The target is a DUF3303 domain-containing protein from Pseudomonadota, or possibly one domain of it. The binder, an antibody Fv, was modelled against a helical surface that mixes acidic, polar and hydrophobic side chains.

Target sequence: MYFFAEHRHTGATCFSKDESKTVLFDNLITEANEHGVKIHQFLKCAPEHRFFFVLEAEDYQAIHNFFQQVFTLGDIEIVPAISAL

Starting Fv: VH: DVQLQESGPSLVKPSQTLSLTCSVTGDLFRYLSWSWIRKFPGNRLEYMGFVDSDGSTNYNPSLKSRISITRDTSKNQYYLDLNSVTTEDTATYYCANKGGDYWGQGTLVTVSA VL: DIVLTQSPATLSVTPGNSVSLSCRASQSVDNFLHWYQQKSHESPRLLIKYATQLKSGIPSRFSGSGSGTDFTLSINSVETEDFGMYFCQQFLEAPLTFGGGTKLEIK

The predicted pose of the binder on its target:
């Protein structure tokens, strides 16, 4: 299944200078396979504090587990999708 | 899979610039932050710095203005330049992602006249 | 800079016995600490993430504990392939720093 996901935080909660939190996102990307998640796209819109993901996984549980480490760093919207191509 | 390989000279003269390249396989290169780490004789590791996905950098203050780390996403490569080297810069140089999941095999660089 | 002090500097052990390696931080790093193994002529290998999380593919005889300033890497029933250097690394704040290492050697 495909999923479109968006992580959003605010200027007040921005962690771009916090190494412990930015390392969490680096590890998130490298741990994707351990959760059965394939990352097709990962885009950062830094001025708006938004990260966008196009993901592929077996089910929502895999997506939940993939994002679990960063649940407290901002809001995550997850939309299941099918490929039109 | 992600694989990293350091390349560059094994011998550099004092006062010259040490330049290394890390070549990275796979499609995760553009998403990750990339670092250089060195291991001195005597097994001491030093985190030299990293370059983030947007090109911003963070350098160990011990290296001050001598260090430059850059990346080229079109080539899946990132680079180390260390200026004005001395024999104290003799070490095995590793490339790695910032999170520490992937490491190159390391390249020994000797600084001697 | 956050200083990580590892002890002992060298630990001699007979295969089959268990050991614990210590890492102490100069200030709290919460759980933002990784453990690495480096065997002779090899690159560092990530063993333990976030002080306690075993990295996928690492044998279950390895475990990590602690938080704040005091951390422990434990190896139950050491195998001959486990000999080498062990490093802790903090990532709470820049510059990211390593401990001085513990050499695990055969007794």
């Amino acid at each position: 299944m495909y999923f479109f996901a968006e992580h959003r935080h605010t200027g007040a909660t921005c962690f771009s200078k916090d190494e412990s939190k930015t390392v969490l996102f680096d590890n998130l990307i490298t741990e994707a396979n351990e959760h059965g998640v394939k990352i097709h796209q990962f885009l950062k819109c830094a001025p708006e504090h938004r990260f966008f993901f196009v993901l592929e996984a077996e089910d929502y549980q895999a997506i939940h587990n993939f994002f679990q480490q960063v649940f407290t760093l901002g809001d995550i919207e997850i939309v299941p999708a099918i490929s039109a191509l | 899979d992600v694989q990293l390989q350091e390349s560059g000279p094994s011998l550099v003269k004092p006062s010259q610039t040490l330049s290394l390249t890390c070549s990275v396989t796979g499609d995760l290169f553009r998403y990750l932050s990339w670092s250089w780490i060195r291991k001195f004789p005597g097994n001491r590791l030093e985190y030299m710095g990293f370059v983030d996905s947007d090109g911003s950098t963070n350098y160990n203050p011990s290296l001050k203005s001598r260090i430059s780390i850059t990346r080229d996403t079109s080539k899946n490569q990132y680079y180390l330049d260390l200026n004005s080297v001395t024999t104290e810069d003799t070490a095995t140089y590793y490339c790695a992602n910032k999170g520490g999941d992937y490491w190159g095999q390391g390249t020994l660089v000797t600084v001697s006249a | 800079d956050i200083v990580l002090t590892q002890s002992p500097a060298t630990l001699s052990v007979t295969p089959g016995n268990s050991v614990s390696l210590s890492c102490r931080a100069s200030q709290s790093v919460d759980n933002f600490l990784h453990w690495y193994q480096q065997k002779s002529h090899e690159s560092p290998r990530l063993l333990i993430k976030y002080a306690t999380q075993l990295k996928s593919g690492i044998p279950s005889r390895f475990s990590g504990s602690g938080s704040g300033t005091d951390f422990t890497l434990s190896i139950n029933s050491v195998e001959t392939e486990d000999f080498g250097m062990y490093f802790c690394q903090q990532f709470l704040e820049a510059p990211l720093t390593f401990g001085g290492g513990t050499k695990l050697e055969i007794k």

The site centered on the stretch from Glu19 to Glu34. Numbering is sequential along each chain; binder residues are marked VH or VL, and unmarked residues belong to the target. Nothing was assayed: all structures and effects on binding were model predictions. Each design was made from the best so far, called the baseline, and compared with it.

## Design 1

This design put tyrosine in place of VH Asp101, in CDR-H3. The aspartate had hydrogen-bonded to Asn27 and Thr30 while sitting near the like-charged Asp26. The mutation seemed to help predicted binding and became the baseline.

The tyrosine lay against Asn27, Thr30 and Glu31 and hydrogen-bonded to Glu31. Relieving the repulsion and covering more helix probably outweighed the hydrogen bonds lost here and at VH Asn97 and VH Gly99.

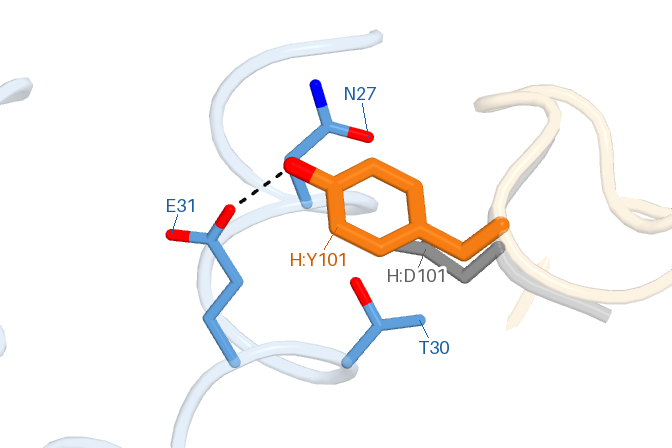
Tyrosine (orange) in place of VH Asp101 (gray), with the target's Asn27, Thr30 and Glu31 (blue). The close-ups each come from a single predicted structure, whose polar contacts are dashed; only those that persist from model to model count as bonds in the text.

## Design 2

Tyrosine went in place of VH Arg30, which had no steady contact, and arginine in place of both VH Ser53, which grazed Lys44, and the helix-packing VH Tyr101. Of the two, baseline and variant, the baseline was by far the better predicted binder.

The variant could not be placed reliably on the target. Losing the ring at VH 101 was a plausible cause, though untested alone.

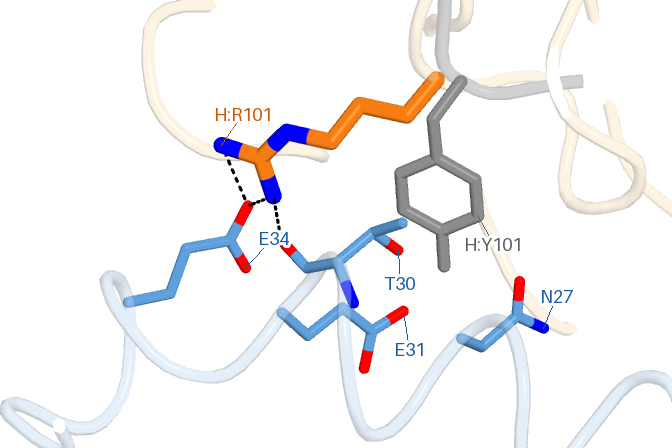
Arginine in place of VH Tyr101, with Asn27, Thr30, Glu31 and Glu34.

## Design 3

This design had tyrosine in place of VH Leu32, valine in place of VL Gln53 and glycine in place of VL Ala94. The leucine had rested on Asp26, Ile29 and Thr30, the glutamine had brushed Gln69, and the alanine had met Glu19. In the model, the variant looked like a much worse binder.

No dependable pose emerged. Tyrosine may have been too bulky for the leucine's spot.

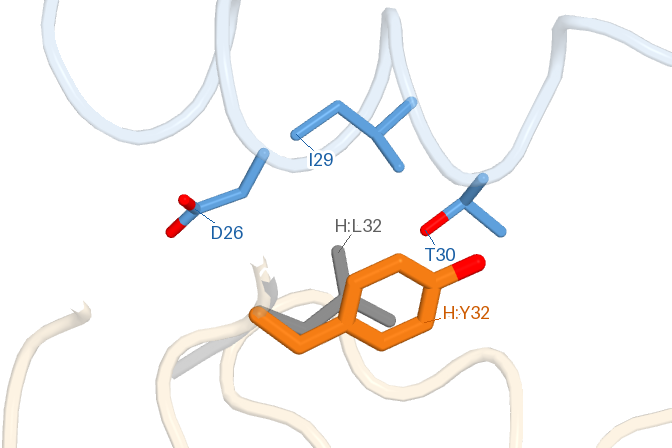
Tyrosine in place of VH Leu32, with Asp26, Ile29 and Thr30.

## Design 4

Tyrosine in place of VH Leu32 returned, with isoleucine in place of VH Phe50, asparagine in place of VH Ser53 and glutamate in place of VL Leu92. The phenylalanine had packed against Glu19, while the serine and VL Leu92 had made only glancing contacts. The computed verdict was reduced binding.

VL Glu92 gained a backbone hydrogen bond to Ser20, but VH Tyr32 no longer packed on Asp26, VH Ile50 scarcely reached Glu19, and VH Lys98 lost its salt bridge to Glu19. Those losses may together have cost more.

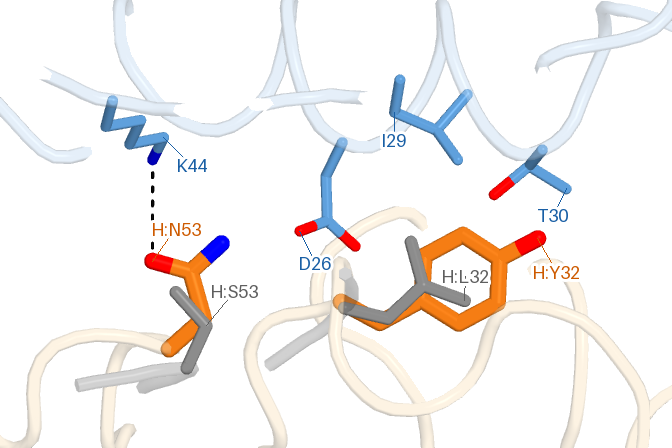
Tyrosine in place of VH Leu32 and asparagine in place of VH Ser53, with Asp26, Ile29, Thr30 and Lys44.

## Design 5

VH received tyrosine in place of Asn58, asparagine in place of Gly99 and glycine in place of Tyr102; VL received leucine in place of Lys49. The originals had, respectively, hydrogen-bonded to Glu19, skimmed Val23 and Asn27, leaned on Thr30 and formed a salt bridge with Glu31. Given these mutations, the variant was expected to fall far short of the baseline.

Its position was uncertain. Moving a glycine within CDR-H3 could have reshaped the loop, and the salt bridge was no longer possible.

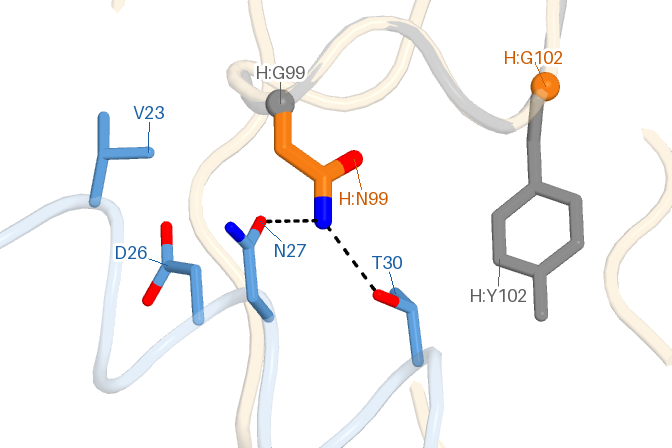
Asparagine in place of VH Gly99 and glycine in place of VH Tyr102, with Val23, Asp26, Asn27 and Thr30.

## Design 6

Glycine in place of VL Ala94, whose methyl side chain lay beside Glu19, was now tried alone. This form was predicted to grip the target about as tightly and was not kept.

Glycine hardly touched Glu19, but VL Leu96 moved against it, perhaps compensating. This pointed to the other two mutations as the likelier trouble in design 3.

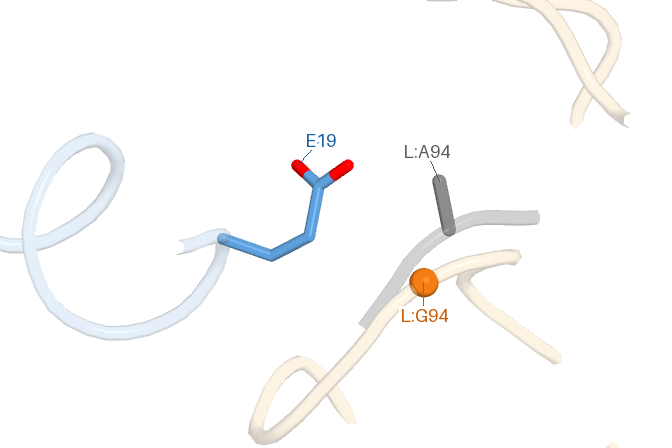
Glycine in place of VL Ala94, with Glu19.

## Design 7

Threonine went in place of VL Ser56, a CDR-L2 residue that just reached Glu34. The mutation seemed to do little to predicted binding, so the baseline stood.

Threonine both packed against Glu34 and hydrogen-bonded to it. At the edge of a site, such a bond may merely replace one to water.

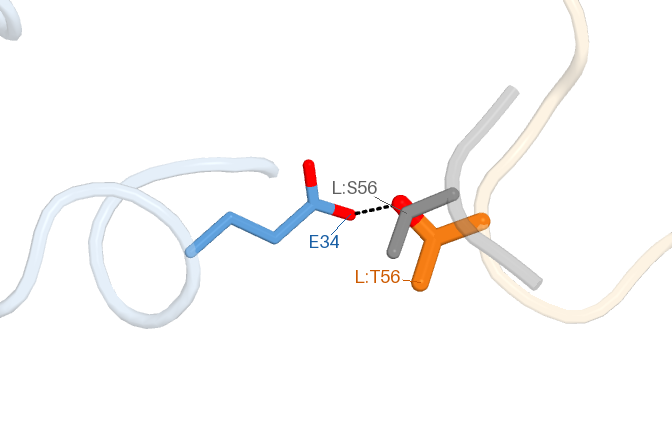
Threonine in place of VL Ser56, with Glu34.

## Design 8

VH took leucine in place of Ser33, glycine in place of Ser53, serine in place of Tyr101 and glutamine in place of Tyr102. The backbone of VH Ser33 had bonded to Asp26, VH Ser53 had grazed Lys44, and both tyrosines had packed on Thr30. Between baseline and variant, the model strongly preferred the baseline.

No convincing complex formed, possibly because CDR-H3 had lost both rings.

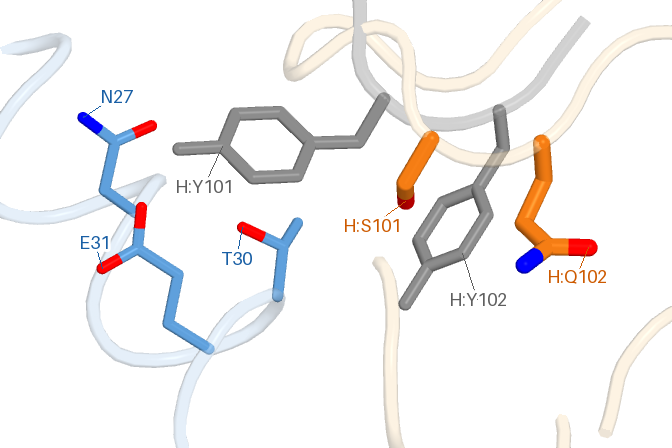
Serine in place of VH Tyr101 and glutamine in place of VH Tyr102, with Asn27, Thr30 and Glu31.

## Design 9

This design put phenylalanine in place of VL Leu96, a CDR-L3 residue with no steady contact in the baseline. The variant looked like a better binder in the model and became the baseline.

The ring packed against Val23 and Glu19, probably filling space that leucine left open. Even glutamate offers a hydrocarbon stem for packing.

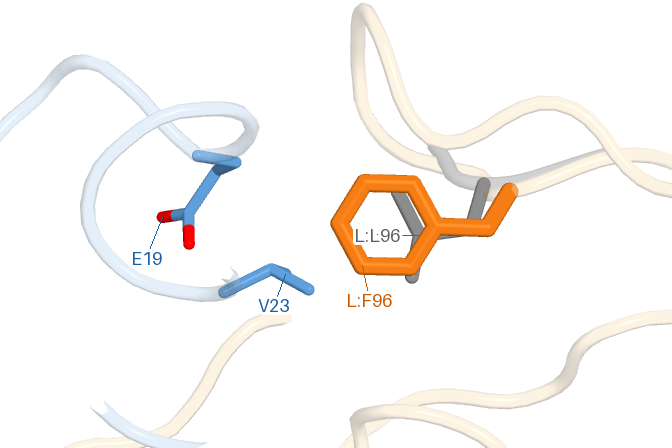
Phenylalanine in place of VL Leu96, with Glu19 and Val23.

## Design 10

Lysine went in place of VH Tyr31, glutamine in place of VH Lys98, asparagine in place of VL Leu92 and glycine in place of VL Ala94. The tyrosine had covered Ile39, Gln41 and Phe42; VH Lys98 had bonded to Thr22 and packed on Val23 and Asp26; the VL pair had brushed Ser20 and Glu19. The predicted verdict was improved binding, and all four were carried forward.

VH Lys31 only skimmed Asp26 and Ile29, while VH Gln98 stayed on Val23. New hydrogen bonds joined the VL Asn92 backbone to Ser20, VL Asn31 to Gln69 and the VL Ser56 backbone to Glu34. Better seating of VL may have repaid the lost VH contacts, but no single mutation could be credited.

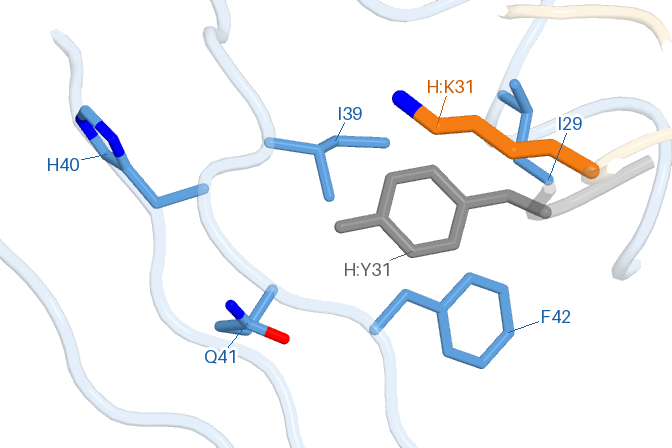
Lysine in place of VH Tyr31, with Ile29, Ile39, His40, Gln41 and Phe42.

## Design 11

Glutamine went in place of VL Phe91, which had rested on Leu24. Given this mutation, the variant was expected to roughly equal the baseline, which was retained.

Glutamine only brushed Ser20, Val23 and Asn27. A new hydrogen bond from VL Tyr50 to Glu31 may have offset the lost packing.

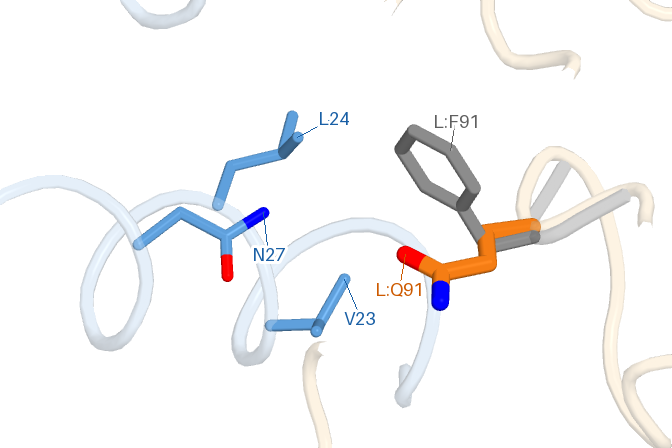
Glutamine in place of VL Phe91, with Val23, Leu24 and Asn27.

## Design 12

This design had methionine in place of VH Ser33, phenylalanine in place of VH Gln98, histidine in place of VL Asn31 and lysine in place of VL Gln53. The first three had contacted Asp26, Val23 and Gln69, respectively; the last had skimmed Glu31 and Gln69. This form was predicted to grip far less tightly.

Both new VH side chains packed on Thr22, yet VL lost its hydrogen bonds to Ser20, Glu34 and Gln69 and its packing from VL Phe91. Added bulk in VH may have unseated VL.

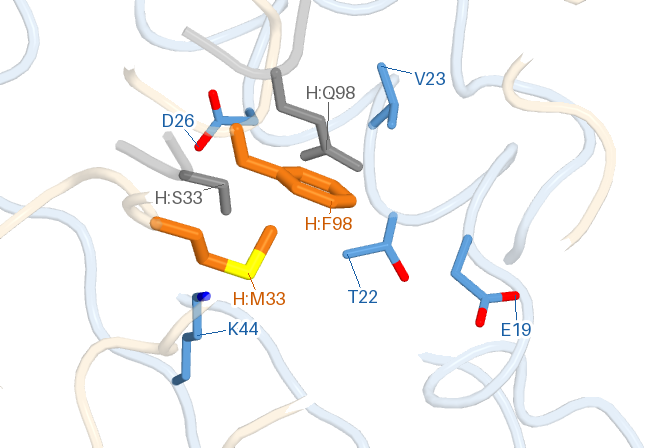
Phenylalanine in place of VH Gln98 and methionine in place of VH Ser33, with Glu19, Thr22, Val23, Asp26 and Lys44.

## Design 13

Valine went in place of VH Leu32, and leucine in place of both VH Ser33 and VL Gly94. These had packed on Ile29 and Thr30, bonded to Asp26 and grazed Glu19, respectively. The mutations seemed to hurt modelled binding.

Valine packed on Asp26 and Ile29 but not Thr30, and VH Leu33 kept the backbone bond. VL Leu94 pressed against Glu19 and Ser20, possibly displacing VH Phe50 and VL Phe96, which both lost their packing on Glu19.

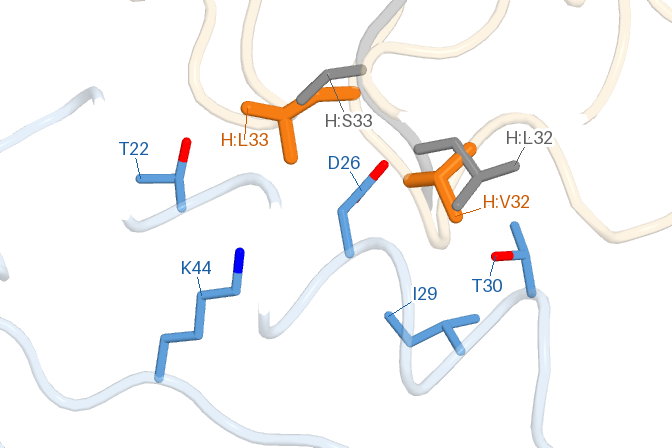
Valine in place of VH Leu32 and leucine in place of VH Ser33, with Thr22, Asp26, Ile29, Thr30 and Lys44.

## Design 14

Leucine again went in place of VH Ser33 and VL Gly94, now with isoleucine in place of the helix-packing VH Tyr101 and glycine in place of VL Pro95, which just reached Glu19. Of the two designs, the baseline was much the better predicted binder.

The model found no trustworthy pose. Isoleucine lacked tyrosine's hydroxyl, and removing proline may have loosened CDR-L3.

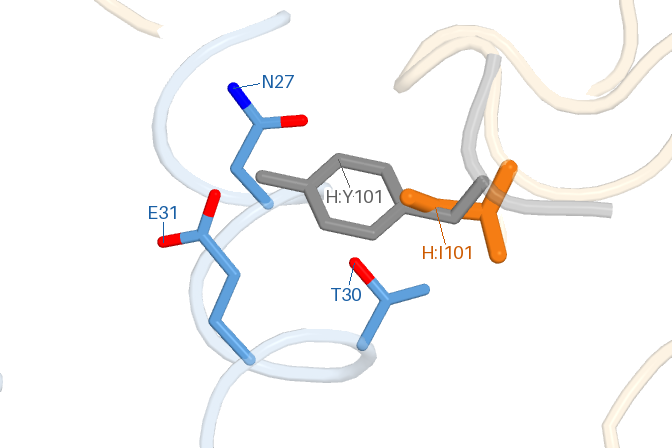
Isoleucine in place of VH Tyr101, with Asn27, Thr30 and Glu31.

## Design 15

Alanine went in place of VH Asn58, a CDR-H2 residue hydrogen-bonded to Glu19. In the model, the variant looked neither better nor worse, and it was set aside.

Alanine barely reached Glu19, suggesting that the bond had contributed little.

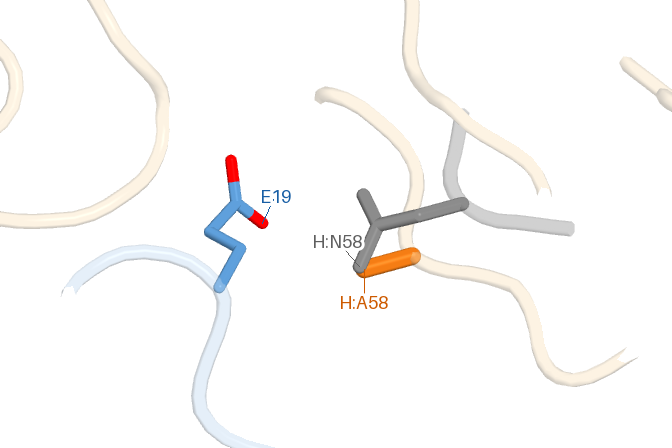
Alanine in place of VH Asn58, with Glu19.

## Design 16

Serine went in place of VH Tyr102, which packed on Thr30. VL took proline in place of Lys49, arginine in place of Pro95 and methionine in place of Phe96. The lysine had paired with Glu31 and Glu34, the proline had grazed Glu19, and the ring had covered Glu19, Ser20 and Val23. The computed verdict was sharply reduced binding.

The serine made no steady contact, both salt bridges vanished, the arginine only brushed Glu19, and methionine kept just Val23. Losses at both ends of the site probably added up.

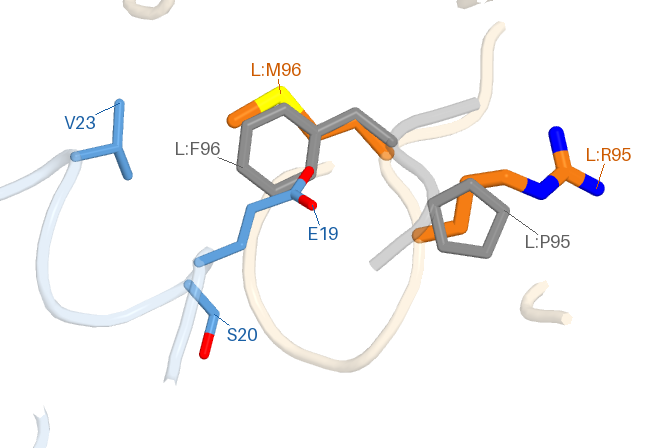
Methionine in place of VL Phe96 and arginine in place of VL Pro95, with Glu19, Ser20 and Val23.

## Design 17

VL received tyrosine in place of the salt-bridging Lys49, threonine in place of the lightly contacting Gln53 and lysine in place of the closely packed Phe96. Given these mutations, the variant was expected to bind far more weakly.

VL Tyr49 packed on Glu31 but offered no charge, and VL Thr53 had no steady contact. VL Lys96 met Glu19 but left Ser20 and Val23. The likely costs resembled those of design 16.

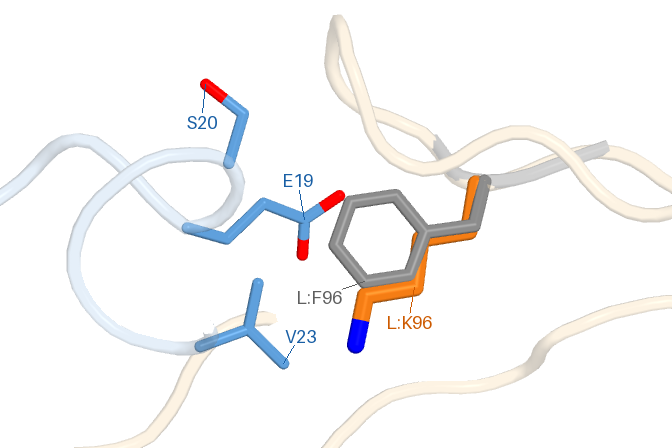
Lysine in place of VL Phe96, with Glu19, Ser20 and Val23.

## Design 18

VH took lysine in place of Ser33, glutamate in place of Asp54 and glycine in place of Asn58. The serine's backbone had bonded to Asp26 and the asparagine to Glu19, while the aspartate had no steady contact. This form was predicted to grip more tightly and became the baseline.

VH Lys33 kept the backbone bond and added a hydrogen bond to Thr22. Neither other new residue touched steadily, but VH Tyr47 and VH Gln98 now hydrogen-bonded to Glu19. Lysine may have suited the acidic surroundings, though its effect was never isolated.

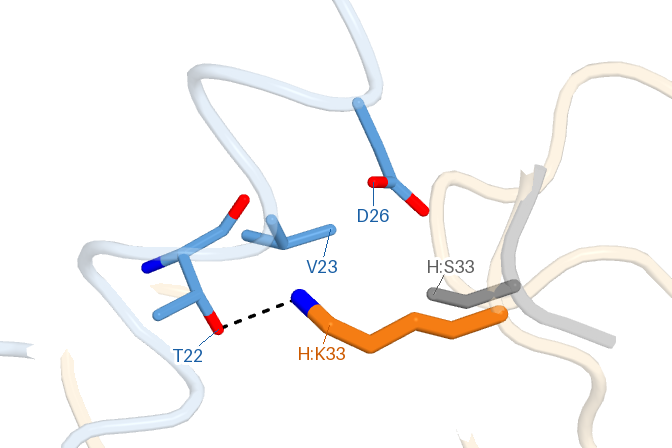
Lysine in place of VH Ser33, with Thr22, Val23 and Asp26.

## What the predictions favored

Design 18 was the best overall, combining its mutations with those of designs 1, 9 and 10. It had a confidently modelled interface and was predicted to bind far better than the starting Fv.

Final Fv: VH: DVQLQESGPSLVKPSQTLSLTCSVTGDLFRKLKWSWIRKFPGNRLEYMGFVDSEGSTGYNPSLKSRISITRDTSKNQYYLDLNSVTTEDTATYYCANQGGYYWGQGTLVTVSA VL: DIVLTQSPATLSVTPGNSVSLSCRASQSVDNFLHWYQQKSHESPRLLIKYATQLKSGIPSRFSGSGSGTDFTLSINSVETEDFGMYFCQQFNEGPFTFGGGTKLEIK

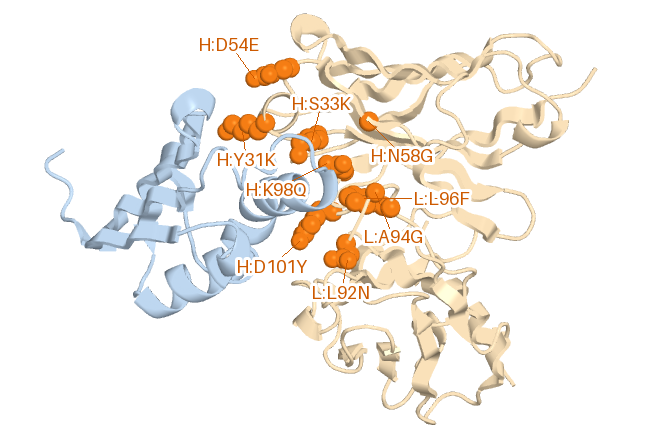
The final complex, with the target pale blue, the binder pale orange and the side chains that differ from the start as orange spheres.

The predictions most clearly favored two aromatic side chains, each tested alone: tyrosine at VH 101, against Asn27, Thr30 and Glu31, and phenylalanine at VL 96, against Glu19, Ser20 and Val23.

Support for the rest came from grouped mutations and was less certain. It favored leucine at VH 32 against Ile29 and Thr30, phenylalanine at VH 50 against Glu19, and lysine at VL 49 to pair with Glu31 and Glu34. Hydrogen-bonding residues completed the interface: VH Lys33 for Thr22 and Asp26, VH Tyr47 and VH Gln98 for Glu19, and VL Asn31, VL Tyr50 and VL Asn92 for Gln69, Asn27 and Ser20. VH 58, VL 56 and VL 91 tolerated the single mutations tried.

The predictions argued against an acid at VH 101 near Asp26, against giving up either key ring or the charge at VL 49, and, more tentatively, against large hydrophobic residues at VH 33, VH 98 or VL 94, whose added contacts came with losses elsewhere.